Mutating an antibody Fv against a carboxymuconolactone decarboxylase-like protein

The surface this antibody covers is made of several helices and two short loops, with hydrophobic side chains and exposed backbone in the middle and charged residues around the rim. It belongs to a carboxymuconolactone decarboxylase-like domain-containing protein from a Gammaproteobacteria bacterium. Every structure and outcome here is a model's prediction, untested by experiment.

Target: MSLLRITEPDEATGELAEAYQGALDKIGFAPNGYKMFGVSIDVLNRQSSLMGLVMQHPTLSPRFSAILRLLVSKNRQCDYCVGANSSMLQNYFDVSAEQIEAFKQDIETVPLKSREKALLIFVLKATEDTQSTTAADIEALRNQGWADHEILDAMYQGAQQVAADMLFNTFQVKND

Starting antibody: VH: EVQLVESGGGLVQPGGSLRLSCAASGFSVYKYSVHWVRQAPGKGLEWVASILAEFGSTSYADSVKGRFTISADTSKNTAYLQMNSLRAEDTAVYYCARFIYWIFRYWGQGTLVTVSS VL: DIQMTQSPSSLSASVGDRVTITCRASQSISYFLAWYQQKPGKAPKLLIYSADELKSGVPSRFSGSRSGTDFTLTISSLQPEDFATYYCQQTFSSPFTFGQGTKVEIK

The two are predicted to dock like this:
Amino acid sequence: MSLLRITEPDEATGELAEAYQGALDKIGFAPNGYKMFGVSIDVLNRQSSLMGLVMQHPTLSPRFSAILRLLVSKNRQCDYCVGANSSMLQNYFDVSAEQIEAFKQDIETVPLKSREKALLIFVLKATEDTQSTTAADIEALRNQGWADHEILDAMYQGAQQVAADMLFNTFQVKND
Amino acid sequence: EVQLVESGGGLVQPGGSLRLSCAASGFSVYKYSVHWVRQAPGKGLEWVASILAEFGSTSYADSVKGRFTISADTSKNTAYLQMNSLRAEDTAVYYCARFIYWIFRYWGQGTLVTVSS
Amino acid sequence: DIQMTQSPSSLSASVGDRVTITCRASQSISYFLAWYQQKPGKAPKLLIYSADELKSGVPSRFSGSRSGTDFTLTISSLQPEDFATYYCQQTFSSPFTFGQGTKVEIK
């Protein structure tokens, strides 16, 4: 499963059992990533809260966020995260494995609106090289109708995914 | 391919019992939750129960709590709905369904349960 | 429990008409709403998930939208095969409740 010893959901008690039940009932299974976070109740709670904010974001769609997480994770070479977000895209968003492979190779094929694609490309650029971003990058996004708080929120999702990729790679979390 | 096949429906008297089966293929009933949804003749859909066997976790609609028990046999990859103390209002087509990532994407064909004298 | 109030309970329409069906959730459910089509003797067929995402293979005349806790299914030009009963369902939290249904009949 992982280098860390995990508490399986059926062995969890107290606050951990409640956290597992609340998080896992929403998606219908127990991902290995959630089991790894469950080694620390505080980490599990923070990751669950973050996913809640992502899934309920008023203007950054869950489809956009899943694609962002997948592509950040591809660039960070996190096989677990690529697999997990591919599964979500296939099961929730009806995006085929063939479509996913296509946009991993050519971002122009990503099934997103033009303005969403622009924001995604910015986040991918920034997470690969944070010192490469310019005032012109931000102004281009504003001209596409993005508010500053939306740009920050998208970049925050990208940065949080880089952190998650580091955790999953460090502890060698196995694919689901 | 993901498939769910219900069986075990039939005619039963009020107060009687019946066990429904949901044979699953293409996914594990241990790792993924299985749900039952019913529909009384000429009426709407009602979610009834779920099991996530890996958790040892079950959930029930208020209308069936204390009378129905959902379970799973992972060696047969099958979920069960044990229905006790059956009432006329339990008459319905019973569907099993797979829930994953907020979607009931796969449904069985349904099995009819008729509760009457 | 989250209650889903669906309206109308039935409607009559002609082929080619624009048909609108609404659901209201009793509390916030974010995007977690599905629309189903059901024909007599058949299991429900998923049309729309995530409030506005069209399932693969479903005709583009079907669309979904959301405004707060109000959700709408629209059929832009009704076809003969669209006469059926339609249900909304919230998938935000258990128990996963359905609207009462809307029967669409040919005028």

Numbering is sequential along each chain. Antibody residues carry the label VH or VL, and unlabelled residues are the target's. At the start, CDR-H3 lies across Lys26 to Phe29 and reaches Met88 and Tyr92. CDR-H2 faces Pro9, Tyr20 and Lys35, while VL covers Met55, Arg63 and Tyr92 to Asp94. Each design is compared with its parent, the best design so far.

With VL S94R, in CDR-L3, the predicted interaction suffers. The serine has no steady contact, whereas arginine forms a salt bridge with Asp25. However, VH Leu52 loses its packing on Phe29, and an exposed charge pair may not repay that loss. The parent stays.

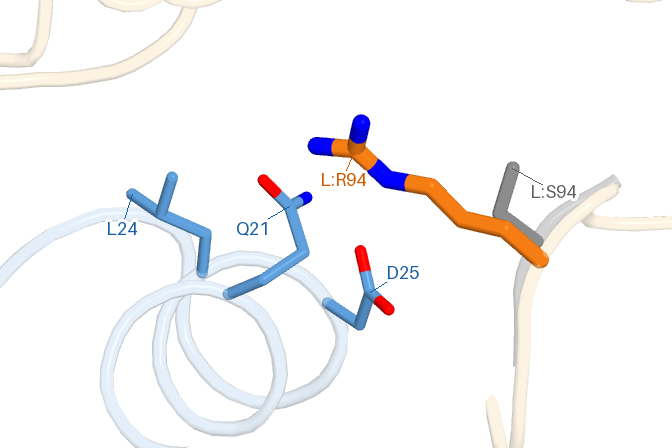
VL S94R near Gln21, Leu24 and Asp25, with the old side chain gray, the new one orange and target residues blue. Each close-up shows one of several predicted models, with close polar atoms joined by dashes; only those that persist from model to model count as bonds in the text.

The interface with VH F55I, in CDR-H2, is likely better than the parent's. Isoleucine keeps the phenylalanine's packing on Pro9 and Tyr20 but gives up Ala30. Elsewhere, VL Ser94 gains a backbone hydrogen bond with Asp25, while VH Trp102 stops packing on Lys26 and Ile27. A smaller side chain may let the loop settle more comfortably. This design becomes the parent.

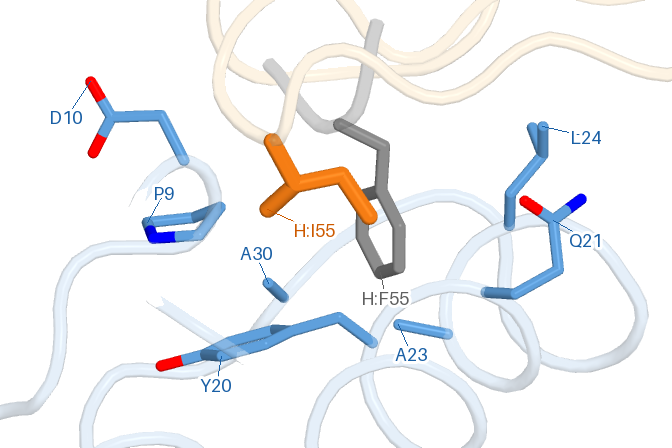
VH F55I beside Pro9, Tyr20 and Ala30.

VH K31R, in CDR-H1, moves predicted binding essentially nowhere. Arginine adds a salt bridge with Asp176 and a hydrogen bond to the Ala30 backbone, but like the lysine it sits near the positive Lys35. The new bonds may do little more than replace bonds to water, and the mutation is dropped.

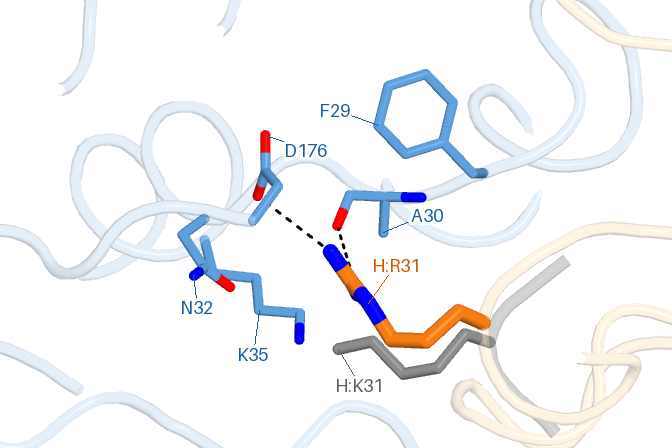
VH K31R among Ala30, Lys35 and Asp176.

The design combining VH I55D with VL F32H, S56N and F92S should bind far less tightly than the parent. VH Asp55 keeps Pro9 but loses Tyr20, and VL His32 only grazes Met55, where phenylalanine packs. VL Asn56 retains the hold on Asp94, and VL position 92 stays peripheral. Polar groups at two hydrophobic contacts are a plausible cause, though no mutation is isolated. None is kept.

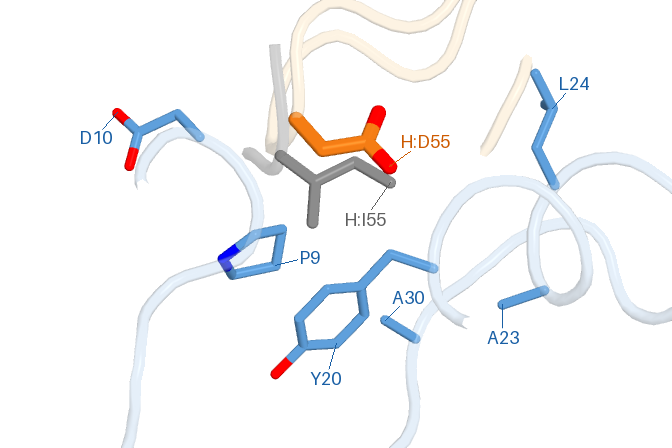
VH I55D beside Pro9, Tyr20 and Leu24.

Together, VH F99S and Y101F with VL Y49F and S93L lower predicted affinity. In CDR-H3, VH Ser99 loses the ring's packing on Lys26, Ile27 and Gly28, while VH Phe101 keeps its backbone bond with Ile27 but trades Phe29 for packing on Ile27. VL Phe49 still packs on Tyr92 and Phe93 but, without a hydroxyl, cannot bond to their backbone. VL Leu93 loses the serine's contact with Lys26. Any of these losses could contribute, and the parent is unchanged.

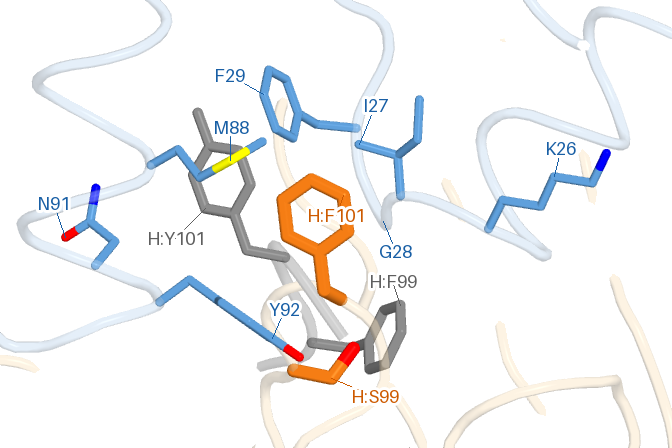
VH Y101F and F99S near Lys26 to Phe29, Met88 and Tyr92.

For VH R105G, in CDR-H3, the prediction is no real change in binding. The arginine's salt bridge with Asp94 and hydrogen bond to the Asn91 backbone both vanish. VL Lys55 pairs with Asp94 instead, which may compensate. The arginine stays.

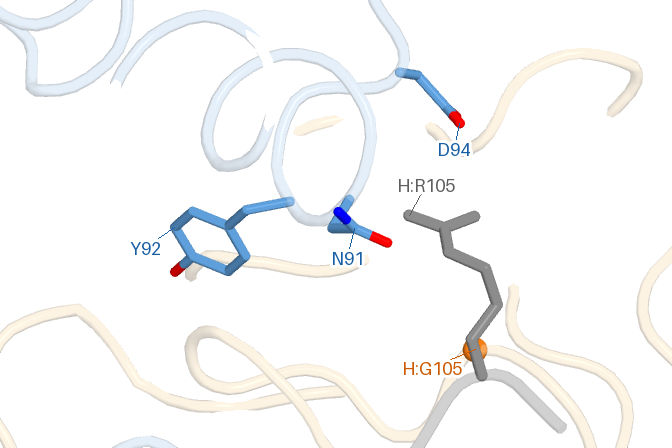
VH R105G near Asn91, Tyr92 and Asp94.

With VH L52F, in CDR-H2, the modelled interaction suffers. Leucine packs on Leu24 and Phe29, whereas the ring packs on Leu24 and Asp25. VH Ser33 also loses its packing and a hydrogen bond at Gly28. The extra bulk seems to disturb the fit around this target loop, so leucine is retained.

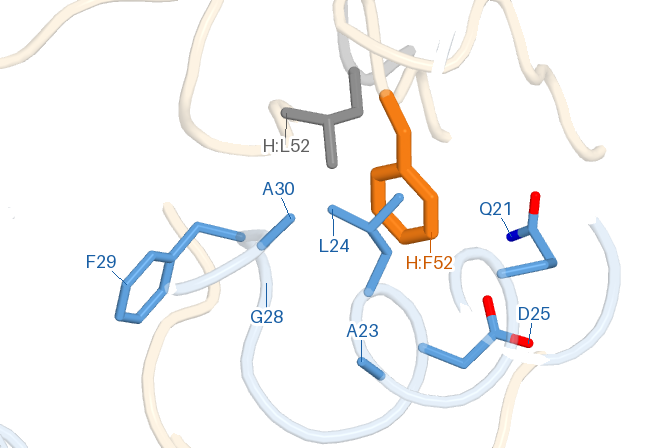
VH L52F among Leu24, Asp25, Gly28 and Phe29.

The interface with VL Y31T, in CDR-L1, is likely on a par with the parent's. Tyrosine packs on Met55 and Pro62 and bonds to the His57 backbone, while threonine makes no lasting contact. VL Phe32 gains packing on Tyr92, and VH Ile100 on Asn91. The tyrosine appears dispensable, but the parent stands.

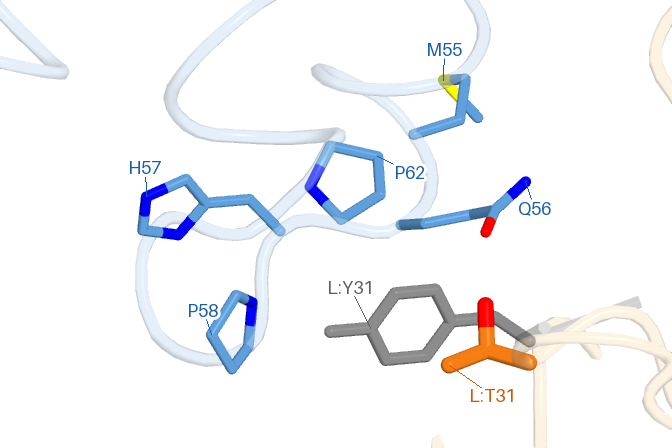
VL Y31T near Met55, His57 and Pro62.

VH I103V, in CDR-H3, leaves predicted binding about where it is. Both side chains pack on Tyr92, so the extra carbon of isoleucine seems to add little. The mutation is not carried forward.

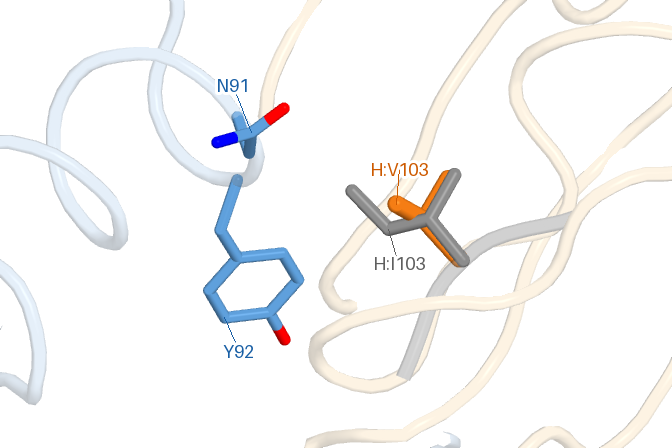
VH I103V beside Asn91 and Tyr92.

The VH R105A design should bind about as well as the parent. As with glycine, the contacts with Asn91 and Asp94 go and VL Lys55 takes over the salt bridge. VH Arg98 also bonds to Asn91. Neighbors can apparently cover for this arginine, though the parent again stays.

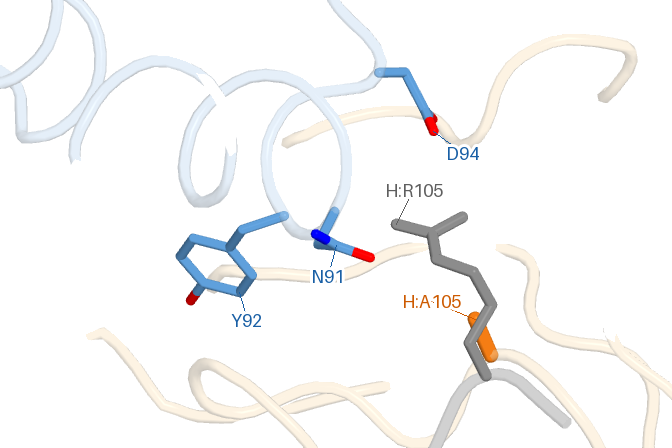
VH R105A near Asn91, Tyr92 and Asp94.

The combination of VH I55A, G56R and I100L with VL F92K raises predicted affinity. VH Ala55 keeps Tyr20 and leaves Pro9, on which VH Glu54 now packs. VH Arg56 forms a salt bridge with Asp10, where glycine has no steady contact. VH Leu100 packs on Asn91 as well as Phe29, and VL Lys92, like the phenylalanine, only brushes the target. The new charge pair and extra packing may both help, but the credit cannot be divided. All four mutations enter the new parent.

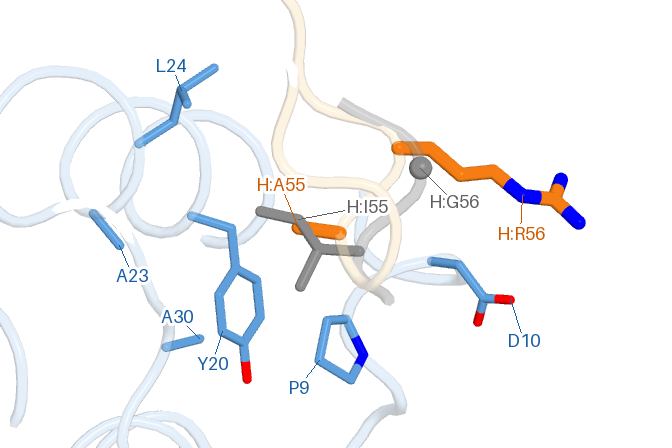
VH I55A and G56R beside Pro9, Asp10 and Tyr20.

For VH T58E with VL Y31L, F32L and E53R, the prediction is greatly reduced binding. VH Glu58 loses the threonine's backbone bond to Gln21. VL Leu31 loses the bond to the Pro58 backbone, and the two leucines only skim Pro62 and Met55, where the rings pack. In CDR-L2, VL E53R replaces a salt bridge to Arg63 with a like charge and gives up Phe93. That repulsion is a natural suspect, though untested alone. The set is discarded.

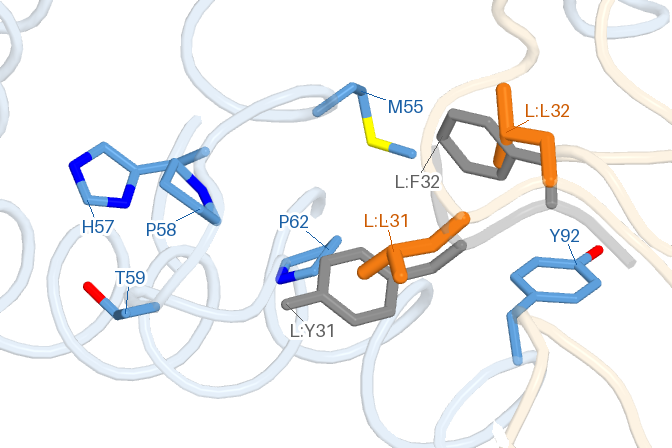
VL Y31L and F32L near Met55, Pro58 and Pro62.

With VH S57P, F99R and L100R plus VL S30D, the predicted interaction suffers greatly. VH Arg99 swaps packing on Lys26 to Gly28 for hydrogen bonds to the Asp25 and Lys26 backbone. VH Arg100 keeps its packing and adds a bond to Ser87. VH Pro57 loses Leu24, VL Asp30 loses the serine's bond to the Met55 backbone, and the neighboring VH Arg56 no longer pairs with Asp10. Two charges in the hydrophobic center are probably costly, although the other mutations may share the blame. The parent is retained.

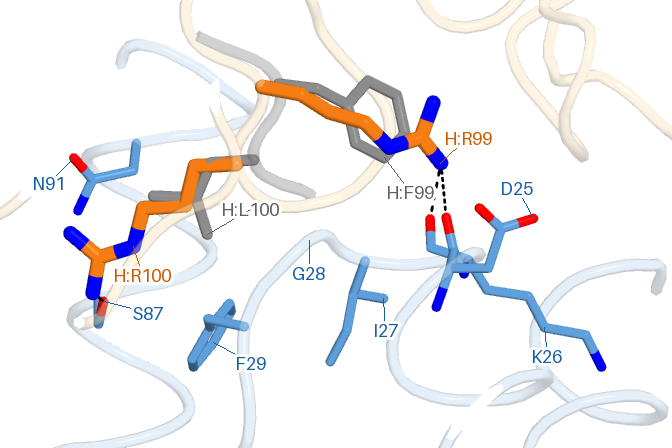
VH F99R and L100R near Asp25 to Phe29, Ser87 and Asn91.

The interface with VL Y31H is likely better than the parent's. Histidine gives up the tyrosine's packing on Pro62 and bond to the Pro58 backbone, and lies only loosely against Met55 and Tyr92. VH Ala55 also loses Tyr20. The contacts do not explain the gain, particularly as threonine here makes no difference. The mutation is kept.

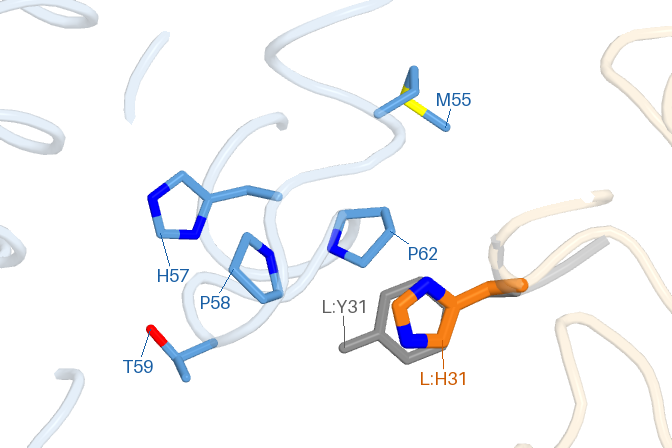
VL Y31H near Met55, Pro58 and Pro62.

This last design is the best overall. It carries VH F55A, G56R and I100L with VL Y31H and F92K, and is predicted to bind far better than the starting antibody, with a confidently modelled interface.

Final antibody: VH: EVQLVESGGGLVQPGGSLRLSCAASGFSVYKYSVHWVRQAPGKGLEWVASILAEARSTSYADSVKGRFTISADTSKNTAYLQMNSLRAEDTAVYYCARFLYWIFRYWGQGTLVTVSS VL: DIQMTQSPSSLSASVGDRVTITCRASQSISHFLAWYQQKPGKAPKLLIYSADELKSGVPSRFSGSRSGTDFTLTISSLQPEDFATYYCQQTKSSPFTFGQGTKVEIK

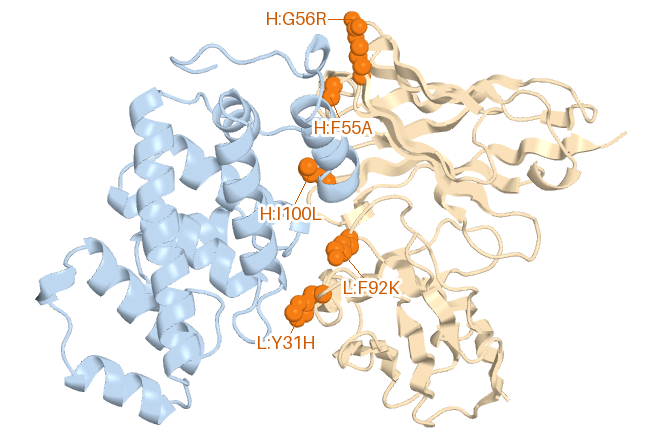
The final complex, with the target pale blue, the antibody pale orange and side chains that differ from the start as orange spheres.

The predictions favor a hydrophobic center against Lys26 to Phe29, Met88 and Tyr92, supplied by VH Phe99, Leu100, Tyr101 and Trp102, with backbone bonds from VH Ser33 to Gly28 and VH Tyr101 to Ile27. They prefer leucine to phenylalanine at VH 52 and a nonpolar residue smaller than phenylalanine at VH 55. VL 31 suits histidine, while VH 103 and 105 tolerate smaller side chains.

On evidence from combined mutations, they also favor arginine at VH 56 facing Asp10, glutamate at VL 53 facing Arg63, and the rings of VL Phe32 and Tyr49 against Met55 and Phe93. By the same evidence, avoid charges at VH 55, 99 and 100 and a positive residue opposite Arg63. An added salt bridge alone is no assurance of tighter predicted binding, especially when packing on Phe29 is lost with it.